Researcher: The target is a FAS1-like dehydratase domain-containing protein from Pseudalkalibacillus: MDLLRQLEVGRKTEKFIIHVKNEEALQFAKVVGEWPLQQIDNDTTQFIVPPTFPIKYWQEVEMPWLDGVGPLVHGEQSFQYDKPILTETTYYGDIQLVKVEEKDGKLGTVIWVEHELNGYDEDSWKPFFTCTTKAMFKEKTGEGR

The starting design is a 92-residue minibinder: MTRYSLTARFLPDEDADGNVLPIEARVRVEDDDDVTEYTFDVEYDLDADDGESQITINPRSPGNSSVPEEVFEQRARGLVRAVLYFGRYFRR

The two are predicted to dock like this:
Amino acid sequence: MDLLRQLEVGRKTEKFIIHVKNEEALQFAKVVGEWPLQQIDNDTTQFIVPPTFPIKYWQEVEMPWLDGVGPLVHGEQSFQYDKPILTETTYYGDIQLVKVEEKDGKLGTVIWVEHELNGYDEDSWKPFFTCTTKAMFKEKTGEGR
Amino acid sequence: MTRYSLTARFLPDEDADGNVLPIEARVRVEDDDDVTEYTFDVEYDLDADDGESQITINPRSPGNSSVPEEVFEQRARGLVRAVLYFGRYFRR
């Protein structure tokens, strides 16, 4: 199957910049209902970014191995932090395909894909936060192979 | 070291033994050996006109706390909103 060959586990994006401005964090927090933003000790120049903010990178980062895949259904989302993301601070991230699982169901074959977004400090090779997304799509029945 | 974990499942699933994994949200804070975790049942109505009535969050059972903190419930609600508003059907 061409889509399953395209979905090779281990494929990863280039590193992208993660830099959240104060206004962006505030806007996001208001939308999701996590306002007001938490301050860092009485510092008014930086805030703790809402822990779910990285969800936005899935819309902004290109993952070419998903080209031609049908509509994805969001099945599970997680966020894990060793420390918070701060506004007005530069970090880096990447997104990697970490699991592909075919499941046969009553309505046909379903393909589950899991991606892992890792966030890094400037010079660290070890991520300080990780976000996992599990989504699925239906394999097209009778498609040419 | 303090570690934060937030997880939400939006589709029912099954574990390896066939037990149902329901739609839920979990918020967990680890501070060294002290763990606080709340699990919430999640229901949502995409047709609701009011964003607050769109999502219902209820504690399922206290983990290591007798009553869920309002902050943990707010985190769970925020997680569900973030996925519904920014994470629905993504593709490239």

Where do they meet?

Modeller: The binder's first strand pairs with the target strand running from Val73 to Tyr81. The binder's helix and tail lie alongside, against target helices bearing Phe28, Val32, Thr52 and Trp58. Every structure and outcome here is computed, not measured.

Researcher: If p.Arg75Leu/p.Leu79Phe were the only difference from the starting design, would predicted binding remain the same?

Modeller: No, it would decrease sharply. Binder Arg75 loses its salt bridge to target Glu34 and its packing against Pro51. The binder's new Phe79 keeps the leucine's contacts with target Thr52 and Phe79 and adds Gln77. Lost charge pairing or an oversized ring could be responsible.

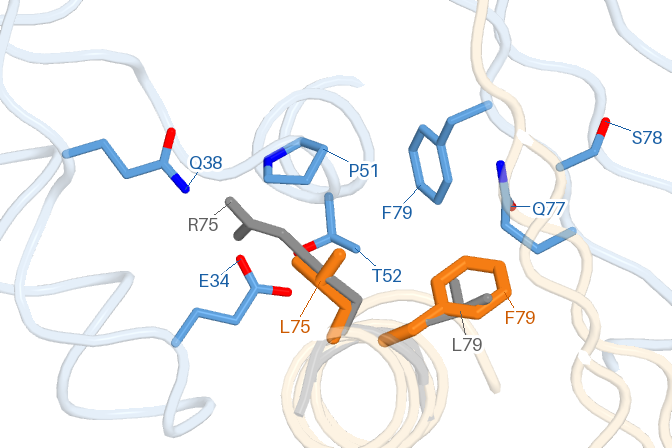
p.Arg75Leu/p.Leu79Phe near target Glu34, Pro51, Thr52 and Phe79, with old side chains gray, new ones orange and target residues blue. Each close-up shows one of several predicted models, with close polar atoms joined by dashes; the text counts only contacts that most of the models share.

Researcher: Give a verdict on p.Arg3Lys: tighter, looser, or the same predicted binding?

Modeller: About the same. On the binder's first strand, either side chain only grazes target Tyr81 and Asp82, and the positive charge is preserved.

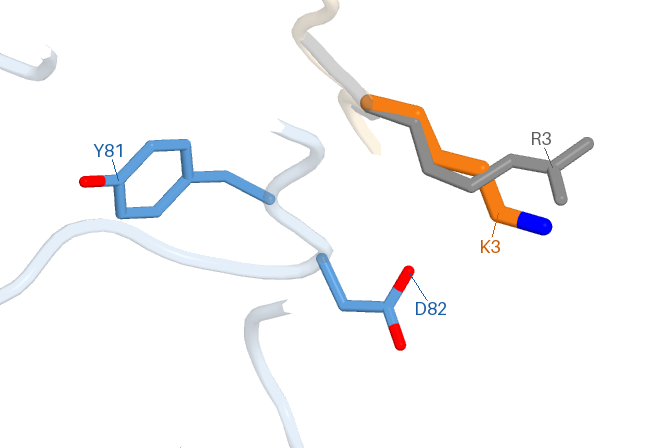
p.Arg3Lys beside target Tyr81 and Asp82.

Researcher: What is the expected affinity change for p.Gly78Glu?

Modeller: An increase, and this becomes the parent sequence, the design later rounds build on. The glycine in the binder's helix hardly reaches the target, whereas glutamate rests against target Gly33 and Glu34. The added contact seems to outweigh having two negative charges close together.

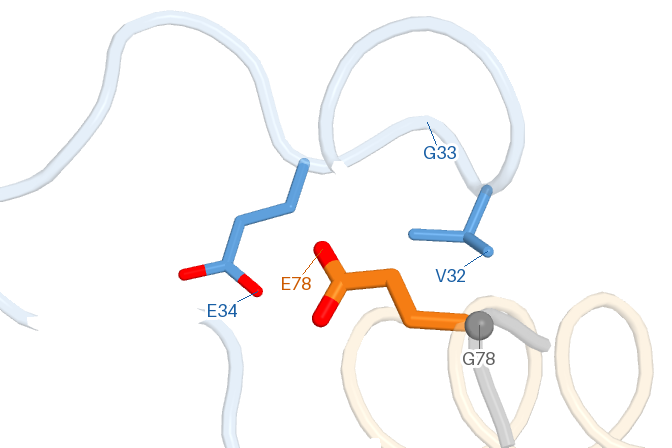
p.Gly78Glu with target Val32, Gly33 and Glu34.

Researcher: Is p.Arg3Phe/p.Leu6His worth pursuing for binding?

Modeller: No, it is predicted to bind far worse. In this parent's model, binder Arg3 hydrogen-bonds to target Gln80 and pairs with Asp82; phenylalanine merely leans on Gln80 and Tyr81. Binder His6 keeps the leucine's contacts, but puts a polar ring against hydrophobic target Pro51 and Phe79. Either mutation could be costly.

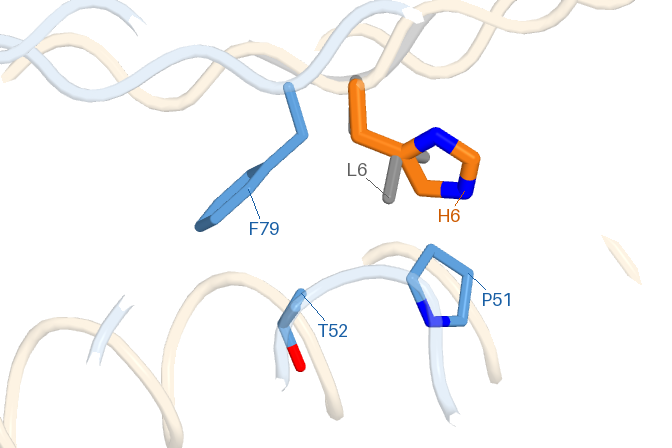
p.Leu6His with target Pro51, Thr52 and Phe79.

Researcher: Does p.Arg3Lys, on the present parent sequence, retain, exceed or fall short of its predicted binding?

Modeller: It retains it, and the parent stays. Lysine gives up the hydrogen bond to target Gln80 and the salt bridge to Asp82, so those links appear dispensable. That casts suspicion on binder His6 in the previous round, without proving it responsible.

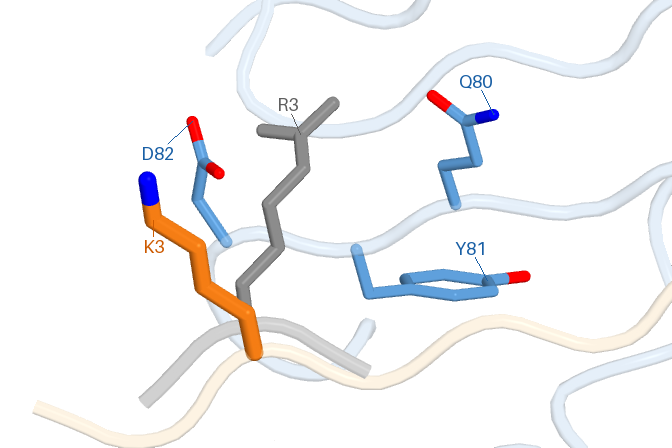
p.Arg3Lys near target Gln80, Tyr81 and Asp82.

Researcher: What's the binding verdict on p.Gly87Ser/p.Tyr89Phe?

Modeller: Favorable: stronger predicted binding, and both mutations join the parent sequence. In the binder's tail, Gly87 bonds to target His74 through its backbone; serine both hydrogen-bonds to that histidine and nestles against it. Binder Tyr89 only brushes target Leu72, while phenylalanine settles among Trp58, Leu72, His74, Thr133 and Ala135. Binder Arg88 also gains a hold on target Trp58. Losing the hydroxyl may let the ring enter this largely hydrophobic pocket, but neither mutation can be credited alone.

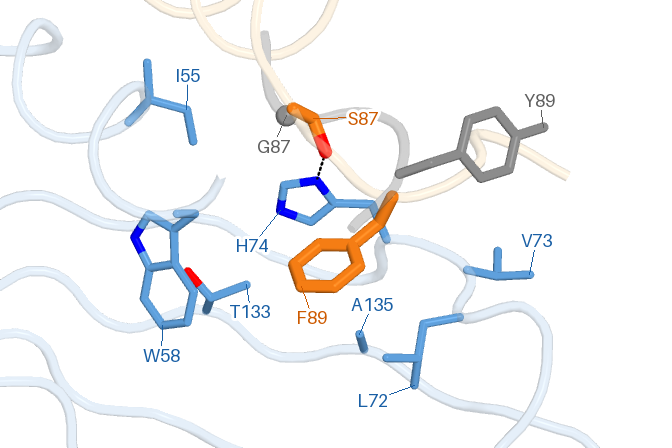
p.Gly87Ser/p.Tyr89Phe among target Trp58, Leu72, His74, Thr133 and Ala135.

Researcher: If p.Phe90Met/p.Arg91Ala were the only difference from the parent sequence, would predicted binding hold?

Modeller: No, it would decrease. Binder Phe90 lies against target Pro71 and Val73, with backbone hydrogen bonds to Leu72 and His74. Binder Arg91 just skims target Val73. Neither replacement keeps a steady contact, suggesting that the end of the tail comes loose.

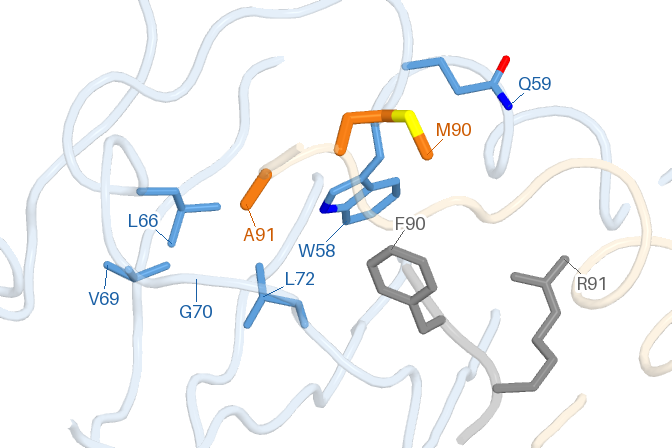
p.Phe90Met/p.Arg91Ala near target Trp58, Gln59 and Leu72, with the old binder laid onto the new pose.

Researcher: Is p.Glu14Gln/p.Phe86Tyr predicted to be tighter, looser or the same?

Modeller: Looser. Binder position 14, in a loop, has no lasting target contact either way. At the end of the binder's helix, Tyr86 keeps the phenylalanine's contacts with target Phe28, Val31, Ile55 and Lys56. A hydroxyl may be unwelcome in such greasy surroundings, though the contacts don't settle which mutation matters.

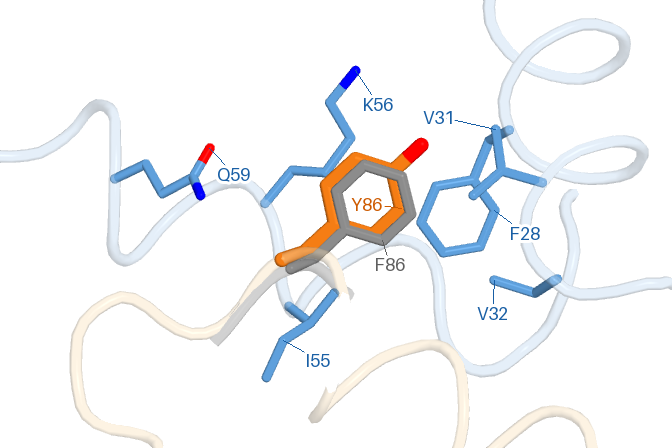
p.Phe86Tyr among target Phe28, Val31, Ile55 and Lys56.

Researcher: What affinity change is expected for p.Phe90Met alone?

Modeller: A decrease. Methionine touches target Leu72, His74 and Ala135, but loses the packing against Pro71 and Val73 and the backbone bonds. The rigid ring probably holds the binder's tail in position for that pairing better than a flexible chain does.

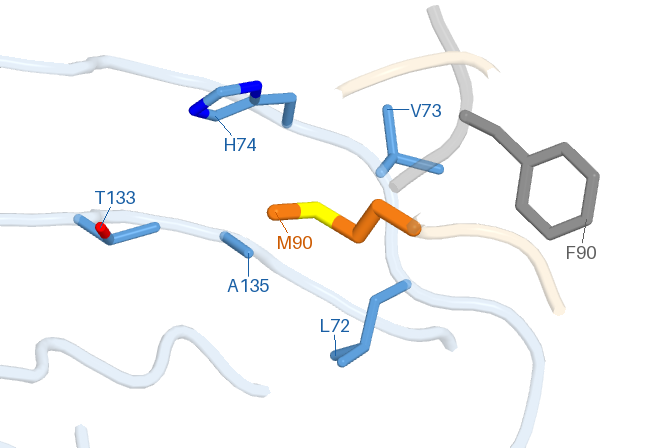
p.Phe90Met near target Leu72, His74 and Ala135, with the old binder laid onto the new pose.

Researcher: Is p.Arg75Leu/p.Phe90Met worth pursuing?

Modeller: No, its predicted binding is worse. In this parent, binder position 75 has no steady target contact as either residue. Binder Met90 touches only target His74, again without the backbone bonds, and that mutation could account for the decline by itself.

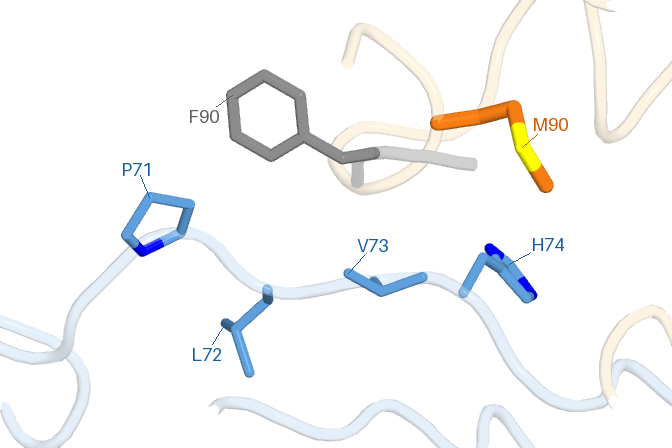
p.Phe90Met with target Pro71, Leu72, Val73 and His74.

Researcher: Does p.Ile55Val retain, exceed or fall short of the parent's predicted binding?

Modeller: It falls short. This position, on the binder's fourth strand, has no steady contact with the target before or after, so direct contacts offer no explanation. Elsewhere, binder Glu78 slips off target Val32 and Gly33, and binder Phe86 off target Val31. Perhaps the smaller side chain supports the helix less well.

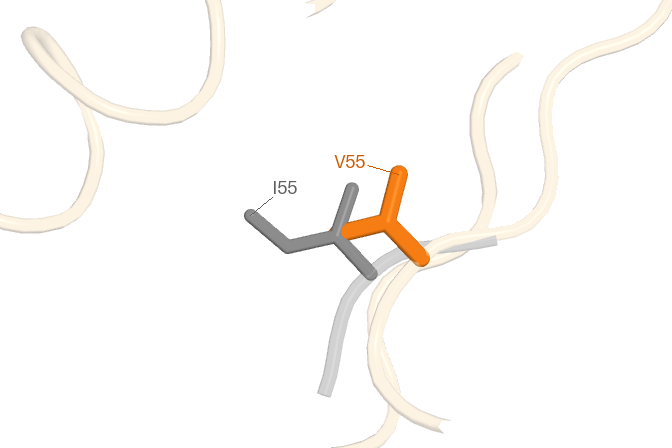
p.Ile55Val, with no target residue close enough to be drawn.

Researcher: What's the verdict on p.Leu79Met?

Modeller: Unfavorable: weaker predicted binding. Like phenylalanine earlier, methionine at this binder helix position keeps target Thr52 and Phe79 and also reaches Gln77. Binder Phe90, meanwhile, loses target Pro71 and its backbone bond to Leu72. Leucine's compact, branched shape may seat the helix better than a longer side chain.

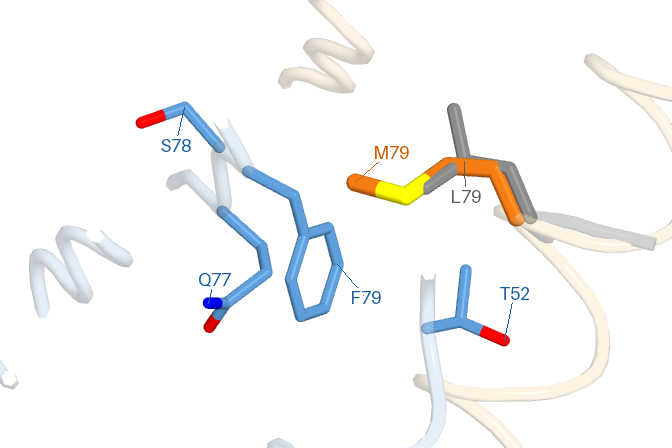
p.Leu79Met with target Thr52, Gln77 and Phe79.

Researcher: If p.Tyr4Gln/p.Leu79Met were the only difference from the parent sequence, would predicted binding stay the same?

Modeller: No, it would fall steeply. Binder Gln4 keeps the backbone bond to target Tyr81 but loses the tyrosine's contact with Pro51. Binder Met79 still meets target Thr52 and Phe79. The drop is larger than with p.Leu79Met alone, which suggests the tyrosine ring contributes.

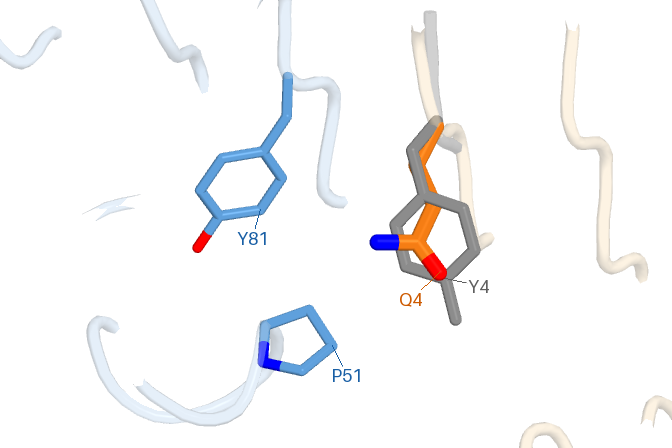
p.Tyr4Gln beside target Pro51 and Tyr81.

Researcher: And the prediction for p.Tyr4Arg: tighter, looser or the same?

Modeller: Much looser. Again the backbone bond to target Tyr81 survives and the Pro51 contact goes. A new salt bridge from binder Glu14 to target Lys138 doesn't compensate. Aromatic rings stack well against proline, and neither flexible polar replacement seems able to stand in.

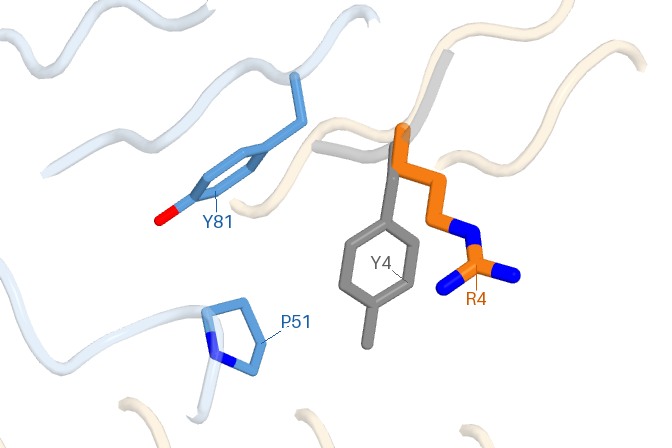
p.Tyr4Arg beside target Pro51 and Tyr81.

Researcher: What is the expected affinity change for p.Arg9Ala?

Modeller: A large decrease. Binder Arg9 lies along target Glu76, and forms a salt bridge with it in several related models; alanine scarcely reaches it. Binder Phe90 also loses target Pro71 and Val73. A long, positive side chain probably helps secure the strand beside this acidic residue.

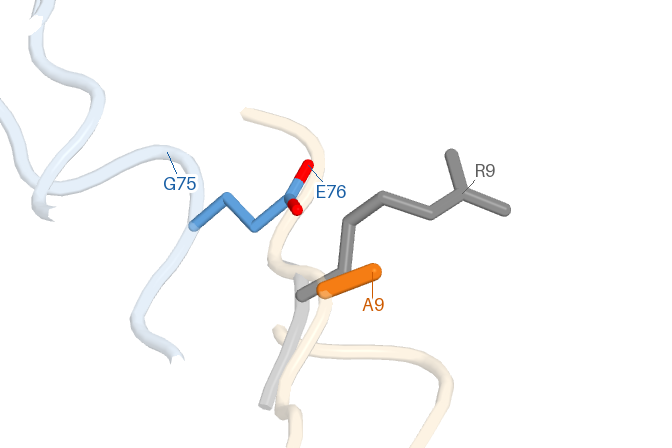
p.Arg9Ala with target Gly75 and Glu76.

Researcher: Is p.Leu6Ile/p.Phe10Val worth pursuing for binding?

Modeller: No, it is predicted to bind worse. Both binder positions keep their backbone bonds, to target Phe79 and Gly75 respectively. However, binder Ile6 loses target Pro51, and binder Val10 loses target His74. These beta-branched residues suit strands but apparently lack the reach, and their separate effects are unknown.

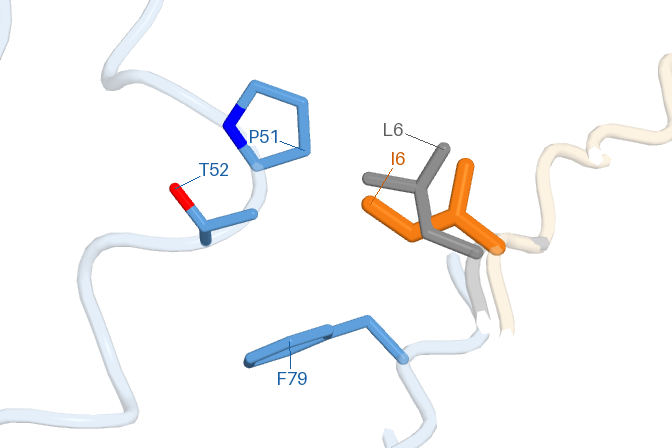
p.Leu6Ile with target Pro51, Thr52 and Phe79.

Researcher: Does p.Ala82Leu retain, exceed or fall short of the parent's predicted binding?

Modeller: It falls far short. Binder Ala82 touches target Thr52, while leucine also reaches Phe28, Val32, Ile55 and Phe79. Yet its helix neighbors let go: binder Glu78, Leu79 and Val83 lose target Val32, Thr52 and Gln77 respectively. The leucine probably wedges the helix out of place, so its extra contacts come at a price.

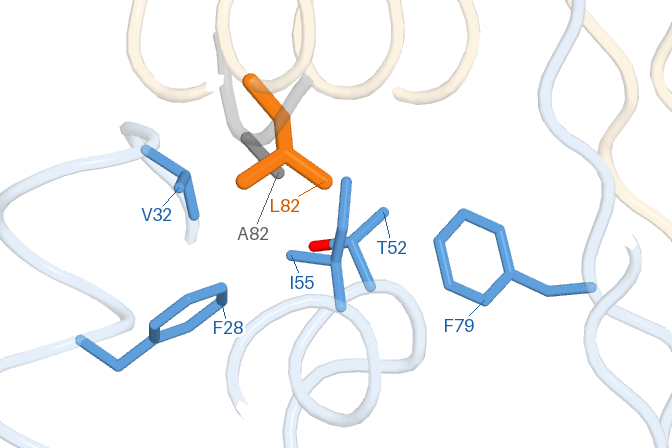
p.Ala82Leu among target Phe28, Val32, Thr52, Ile55 and Phe79.

Researcher: Which design comes out best overall?

Modeller: The one carrying p.Gly78Glu/p.Gly87Ser/p.Tyr89Phe, predicted to bind far better than the start, with a confidently modelled interface: MTRYSLTARFLPDEDADGNVLPIEARVRVEDDDDVTEYTFDVEYDLDADDGESQITINPRSPGNSSVPEEVFEQRARELVRAVLYFSRFFRR

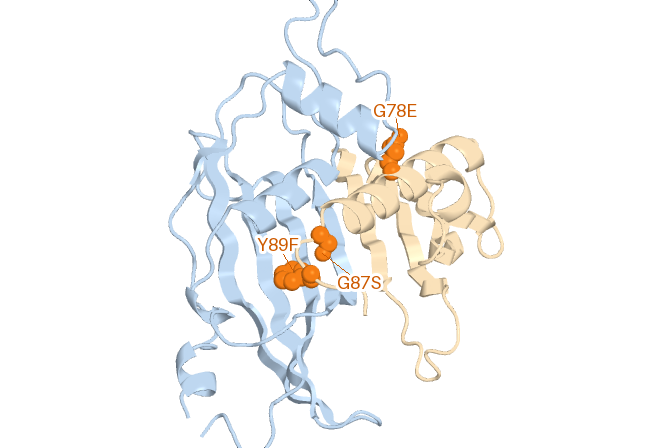
The whole final complex, with the target pale blue, the binder pale orange and the side chains that differ from the start as orange spheres.

Researcher: What does this target want from a binder?

Modeller: The predictions favor a strand paired along target Gly75 to Tyr81, supported by well-fitted side chains. On the binder, that means aromatic Tyr4 and hydrophobic Leu6 against target Pro51, positive Arg9 beside target Glu76, and probably Phe10 at target His74. Binder position 3 accepts arginine or lysine.

In the binder's helix, they favor Glu78 reaching the target's Val32 to Glu34 stretch, leucine at 79 and a small residue at 82 against target Thr52, and probably Phe86 by target Phe28 and Val31. In the tail, they favor Ser87 at target His74 together with Phe89 in the pocket by target Trp58 and Leu72, then Phe90 against target Pro71 and Val73.

They argue against polar replacements for binder Tyr4, shortening Arg9, methionine at 79 or 90, extra bulk at 82, and trimming binder Ile55, even though it makes no steady contact with the target.